The target is a metalloprotease inhibitor of the AprI/Inh family, from Pseudomonadota: MASSLVLPSAGSLAGQWVITDKGVSCRVRLETQEMSSANGYALTLLTPCPEQLLPASSVAWRPAPDGIELLAHDGSSTVFFSREGNHYRSDIWNDTGKILKRKAG

The starting design is a 94-residue minibinder: GRLIRENFFESPVEGKVRIVIRRKPGPGTVIVMIRNENKIGDQVALEAPLKSEEDAEELAEEIEEVLREYGVEDAEEVAEEIEEFLEEIVEELQ

In silico complex, binder last:
């Protein structure tokens, strides 16, 4: 028996986030401005991000019931961050990978 | 979750419709997203057990209902293909 899920709104997830992996980090902003070509919302880099941390094609995002999905301009997924408590993880299956966490202050 | 299936369908009413199935870590739970690709936020998300062939059949029936609501013309045939896929996932878990 399936149950319906309610996704978090873009507004509730919007703001500044930090992506971290292996001691390297960068800051991004999840915007609420729509990017219709991606069926999502705009993603802005606030600091440079190495390709290994965040593919350069990542220009948008959208909420998912179990995470946050980063998107290329055509809506294809570049990184999926699964919800893990108060942060998100790119490889929750192996308890590793990138961490996406809201920037305090 | 881990992506296990992604497909696109055409609806004469809504246009492009996407289905995405992701598996949660641990035993036998999946999340299904069915999304209107032309209207952000127009979507249905389901969480369901997937531990038996009966679970696969029940989930496929729910997916068929949603696809019909989006106007996907071959919803029954699509749902049958998805059921077969979900049954393969169940067999891998056993």
């Amino acid at each position: 028996m399936a149950s319906s899920l309610v996704l978090p709104s873009a507004g509730s997830l919007a703001g500044q986030w930090v992506i971290t992996d292996k001691g390297v980090s960068c800051r991004v902003r999840l915007e609420t401005q729509e990017m219709s070509s991606a069926n999502g919302y705009a993603l802005t880099l606030l600091t440079p991000c190495p390709e290994q941390l965040l593919p350069a094609s990542s220009v948008a995002w959208r909420p998912a019931p179990d995470g946050i999905e980063l998107l290329a301009h055509d809506g294809s997924s570049t990184v999926f961050f699964s919800r893990e408590g108060n942060h998100y993880r790119s490889d929750i299956w192996n308890d590793t990978g990138k961490i996406l966490k809201r920037k305090a202050g | 979750g881990r992506l296990i299936r992604e497909n696109f369908f055409e609806s004469p009413v809504e246009g492009k419709v996407r289905i995405v199935i992701r598996r949660k870590p641990g035993p036998g739970t999946v999340i299904v997203m069915i999304r209107n690709e032309n209207k952000i936020g127009d979507q249905v998300a389901l969480e369901a057990p997937l531990k038996s062939e009966e679970d696969a059949e029940e989930l496929a029936e729910e997916i068929e209902e949603v696809l019909r609501e989006y106007g996907v013309e071959d919803a029954e045939e699509v749902a049958e293909e998805i059921e077969e896929f979900l049954e393969e996932i169940v067999e891998e878990l056993q």

The site is mostly loops and strands. It includes the target's N-terminal stretch from Met1 to Leu7, a loop at Asn39, the charged Arg62, Asp66 and Glu69 around Pro65, and the hydrophobic Phe80, Ile92 and Trp93. All structures and binding effects here come from computation, not measurement. Each variant is made from, and compared with, the best design so far, the incumbent.

The predicted outcome of N36L with E37N is a large loss of binding. At the end of binder strand 3, Leu36 gains a backbone hydrogen bond to target Asn39, while neighboring position 37 gives up its own bond to that residue. This trade hardly explains so large a drop.

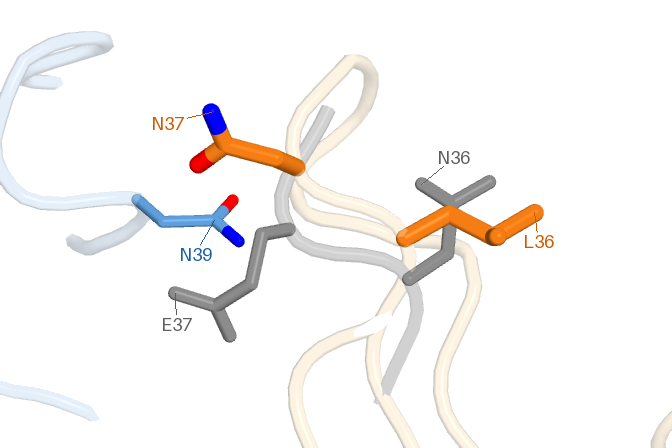
N36L and E37N beside target Asn39, with old side chains in gray, new ones in orange and target residues in blue. The close-ups each come from a single predicted structure, whose polar contacts are dashed; some don't hold up in repeat predictions, and the text doesn't count them.

As I read the prediction, L46H with E47H is a major setback. On binder strand 4, His46 rests against target Ser4, and His47 keeps the backbone pairing with target Ser3 and the contact with Leu5. Binder Met33 loses touch with target Leu7, which may contribute, but neither histidine can be singled out.

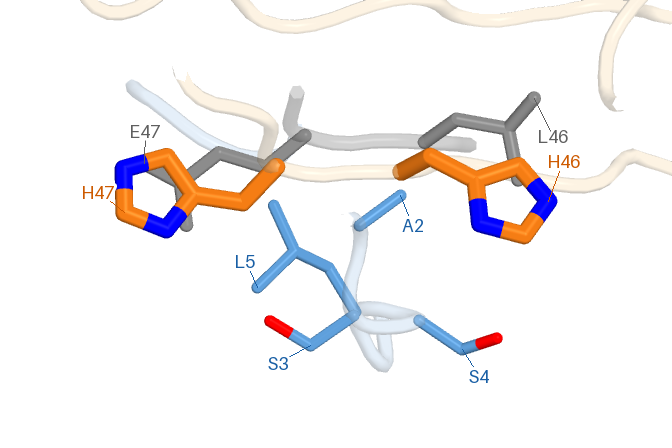
L46H and E47H with target Ala2, Ser3, Ser4 and Leu5.

The binder with P25A and A45E is expected to bind far less avidly than the incumbent. Its Pro25 originally lies against target Ile92 and Trp93, while its Ala45 pairs backbones with target Leu5 and meets Pro65. The variant cannot be reliably placed on the target. Glutamate may be too large and charged for that nonpolar spot, though losing the proline could also matter.

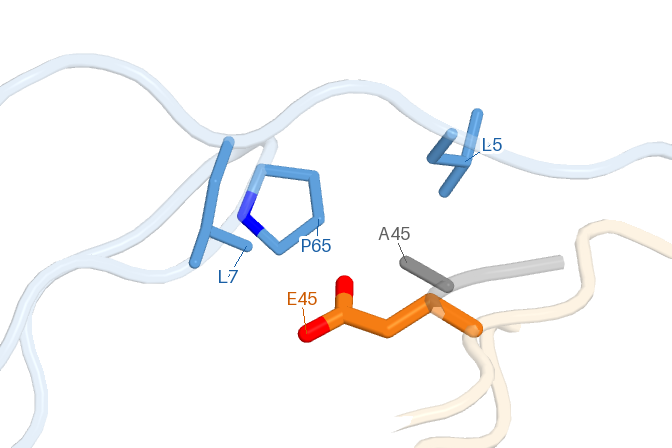
A45E with target Leu5, Leu7 and Pro65.

For R22L with M33V, the computed outcome is a steep decline. Binder Arg22, on strand 2, had a salt bridge to target Glu69 and contact with Phe80, and binder Met33, on strand 3, touched target Leu7 and Pro65. Both replacements have less reach, and leucine cannot form a salt bridge, but no dependable bound structure shows which matters.

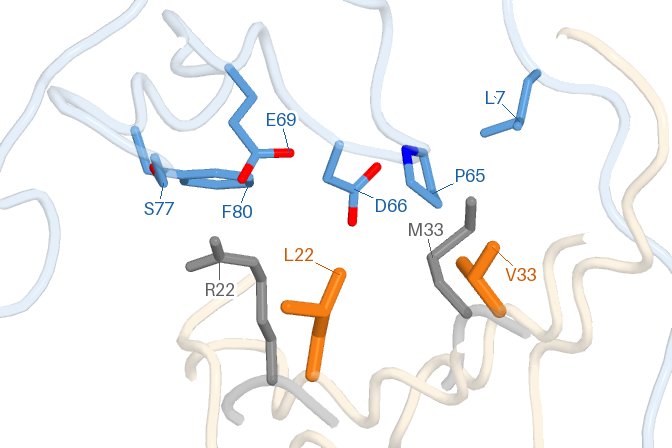
R22L and M33V with target Leu7, Pro65, Glu69 and Phe80.

S11R with Q43E is a predicted gain for binding. Where the binder's Gln43 only grazed target Leu7, Glu43 settles against it and forms a salt bridge with target Arg62. Binder position 11 has no steady contact either way, and the binder's Asn7 replaces its Arg2 against target Trp93. The new charge pair is a plausible cause, though it is not tested alone. Both substitutions carry forward.

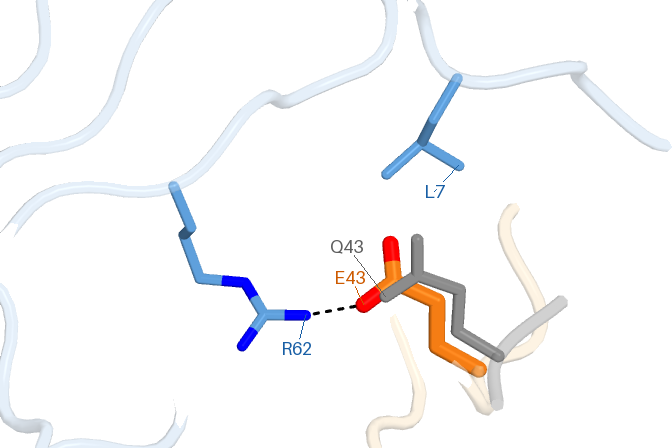
Q43E with target Leu7 and Arg62.

With R35M, the binder is expected to bind more avidly than the incumbent. Arg35, on binder strand 3, bridged to target Glu69 but also held a positive charge against target Arg62. Methionine keeps the Arg62 contact without the charge. Relief of repulsion seems to outweigh losing both that bridge and the one from binder Glu43 to target Arg62. Met35 joins the incumbent.

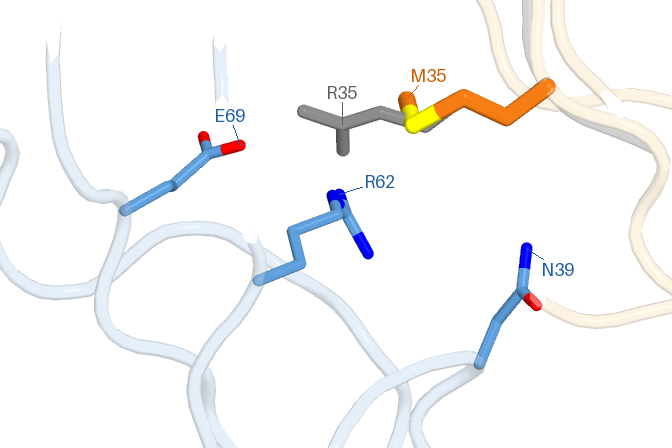
R35M with target Asn39, Arg62 and Glu69.

The modelled outcome of K24E with A48G is a large loss. The binder's Lys24 had a salt bridge to target Asp66, and its Ala48 touched target Ala2. No trustworthy complex emerges for the variant. The charge reversal probably sets acid against acid, while glycine removes a methyl group and may loosen strand 4.

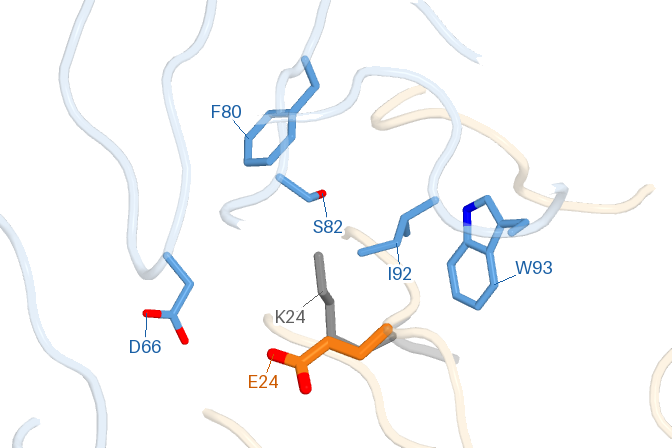
K24E with target Asp66, Phe80, Ser82, Ile92 and Trp93.

By the prediction, E58Q is close to a non-event. On binder helix 1, Glu58 hydrogen bonds to the backbone of target Met1, whereas glutamine simply leans on that residue, joined by binder Glu62. The bond appears dispensable, and the incumbent stays.

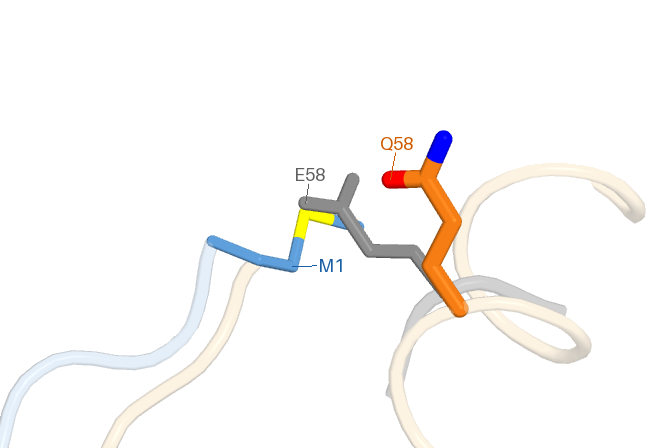
E58Q with target Met1.

The K39Q variant is expected to bind about as avidly as the incumbent. Lysine and glutamine in this binder loop both merely brush target Asn39, so there seems little to gain or lose. The substitution is not kept.

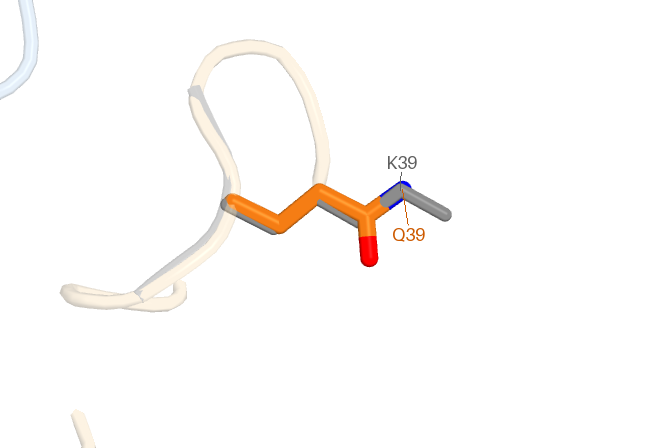
K39Q, with no target residue near enough to be drawn.

For A45G, the computed outcome is weaker engagement. Glycine preserves the backbone hydrogen bond with target Leu5 but loses the contact with target Pro65. Alanine's methyl group probably fills a small nonpolar space, and may also steady the binder strand.

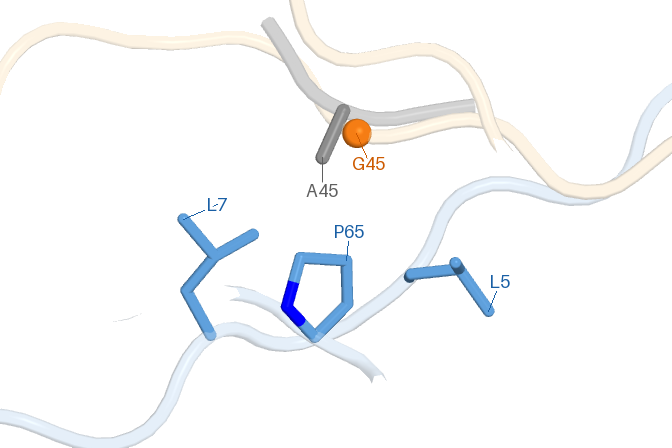
A45G with target Leu5, Leu7 and Pro65.

R22F comes out as a predicted loss for binding. Phenylalanine still meets target Phe80 but cannot reproduce arginine's salt bridge to target Glu69 or hydrogen bond to Ser77. Binder Arg18 picks up the Glu69 bridge and binder Phe8 reaches Phe80, apparently without making up the difference.

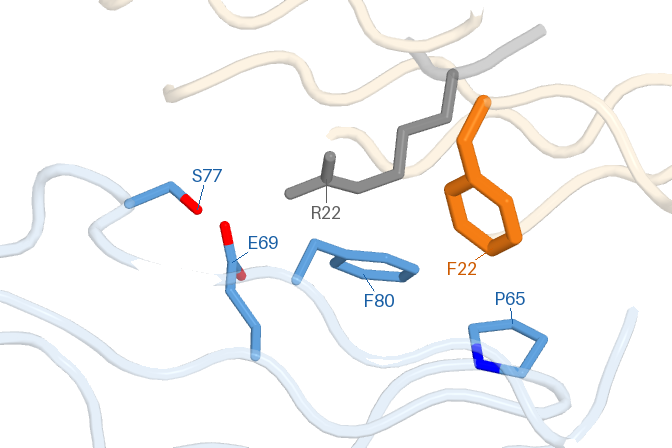
R22F with target Pro65, Glu69, Ser77 and Phe80.

A binder carrying E43M and A56V is expected to roughly match the incumbent. Its Met43 lies against target Leu7 as glutamate did, and position 56, on helix 1, has no lasting target contact before or after. Binder Arg22 switches its salt bridge from target Glu69 to Asp66. Neither substitution is adopted.

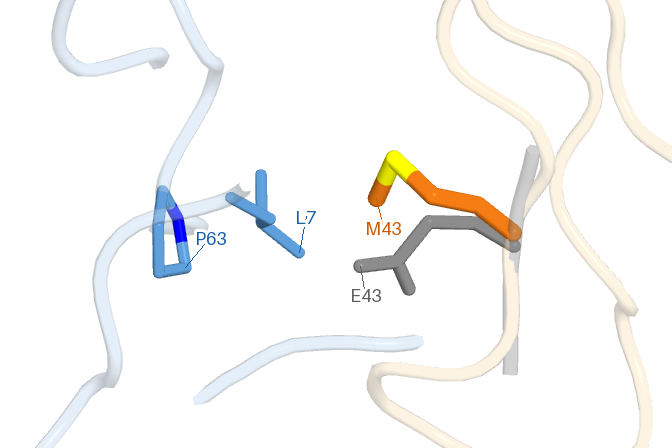
E43M with target Leu7 and Pro63.

The predicted outcome of E58R is essentially no change, so the incumbent stands. Arginine gives up the hydrogen bond to target Met1 and only skims that residue, while binder Ile31 loses contact with target Pro65 and Asp66. With negative, neutral and positive side chains faring alike, charge at binder position 58 seems unimportant.

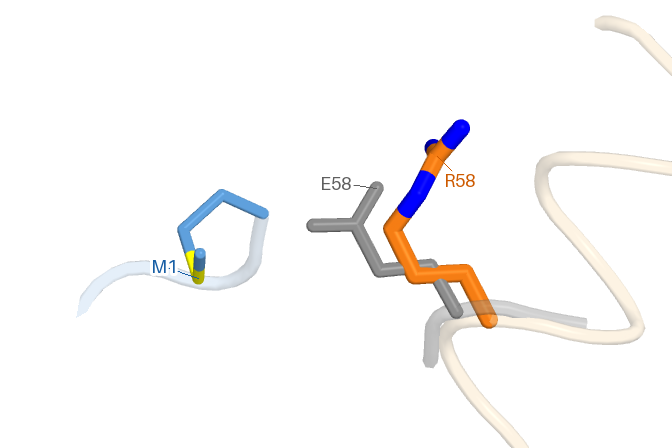
E58R with target Met1.

As modelled, R18T is a loss for binding. Arg18, on binder strand 2, sits near the like-charged target Arg62, but it also hydrogen bonds to the backbone of target Asp74 and touches Gly75. Threonine makes no steady contact, and binder Glu10 loses its hold on target Ser76 and Ser77. Here arginine's reach appears worth the repulsion.

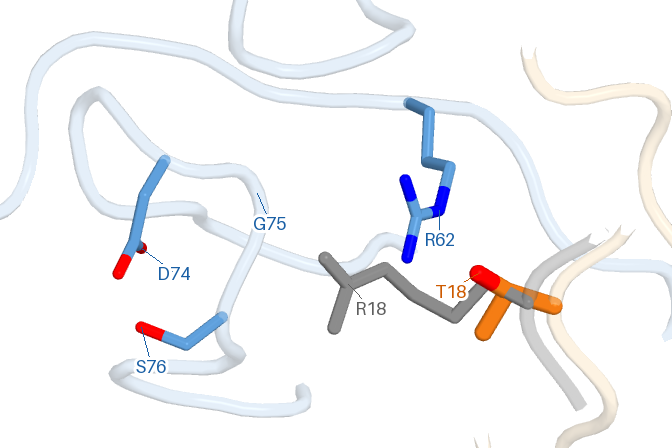
R18T with target Arg62, Asp74, Gly75 and Ser76.

With G26P and M33D, the binder is predicted to bind more avidly than the incumbent. Its Asp33 trades methionine's contacts with target Ala64 and Pro65 for a salt bridge to Arg62. Its Pro26 just grazes target Trp93 and may stiffen the binder loop. Binder Asn7 gains a hydrogen bond to Trp93, binder Phe8 meets target Phe80, and the bridge to target Glu69 passes from binder Arg22 to Arg18. The credit cannot be divided, and both substitutions carry forward.

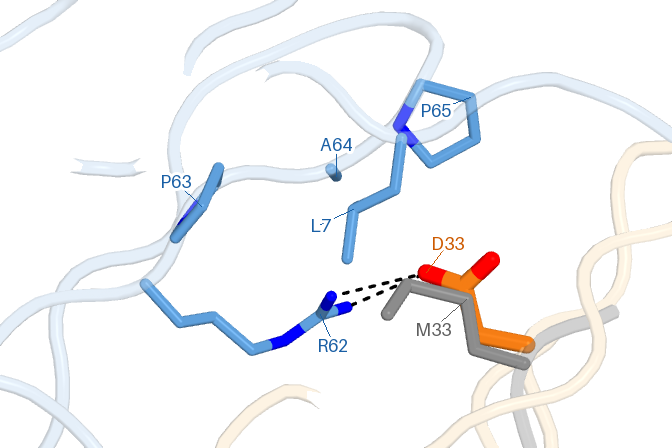
M33D with target Leu7, Arg62, Pro63, Ala64 and Pro65.

The computed outcome of E43V with L46E is little change. Binder Val43 keeps the contact with target Leu7 but drops the salt bridge to Arg62, which Glu43 has regained in the incumbent. Binder Glu46 touches target Ser3 as well as Ala2. The bridge may be dispensable, or the effects may cancel. Neither substitution is kept.

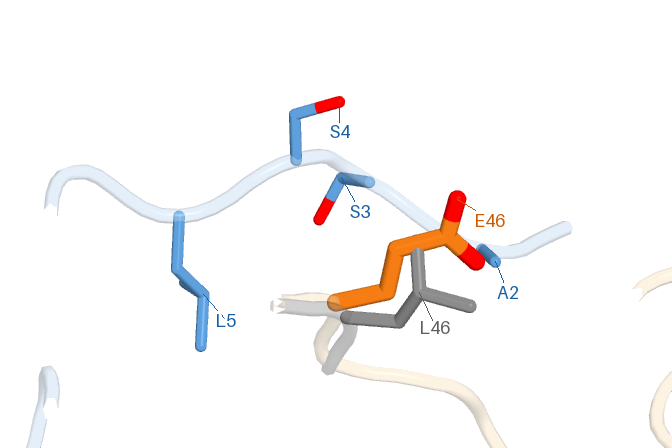
L46E with target Ala2, Ser3, Ser4 and Leu5.

The best design overall carries S11R, G26P, M33D, R35M and Q43E, and is predicted to bind far better than the start, with a confidently modelled interface: GRLIRENFFERPVEGKVRIVIRRKPPPGTVIVDIMNENKIGDEVALEAPLKSEEDAEELAEEIEEVLREYGVEDAEEVAEEIEEFLEEIVEELQ

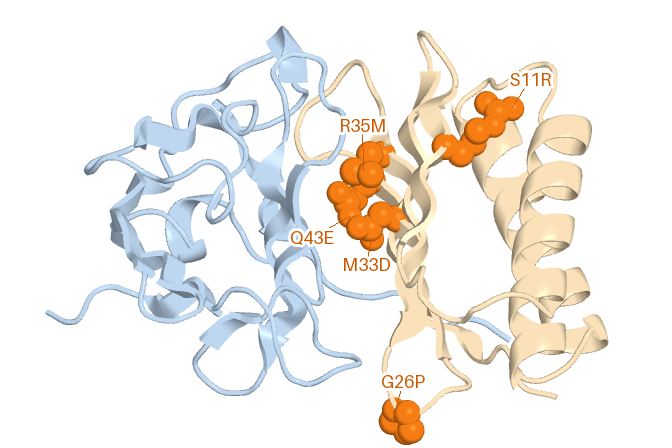
The final complex, with the target in pale blue, the binder in pale orange and side chains that differ from the start as orange spheres.

The predictions favor a binder whose strand 4 pairs with the target's N-terminal backbone through positions 45 and 47. Alanine suits position 45: glycine does worse, and glutamate is suspect, though tested only alongside P25A. Facing target Arg62, they favor neutral methionine over arginine at binder position 35 and, on the evidence of a paired substitution, aspartate at 33. Binder position 43 can meet target Leu7 with either an acidic or a nonpolar side chain.

On binder strand 2, they favor long, positive side chains: Arg18 and Arg22, and probably Lys24, reaching toward target Glu69 and Asp66. Shortening 18 to threonine or making 22 hydrophobic is best avoided. The favored design also covers target Phe80, Ile92 and Trp93 with residues including its own Phe8 and Pro25, and retains the Asn36–Glu37 and Leu46–Glu47 pairs, whose joint replacements carry heavy predicted costs. Binder positions 39 and 58 appear to matter little.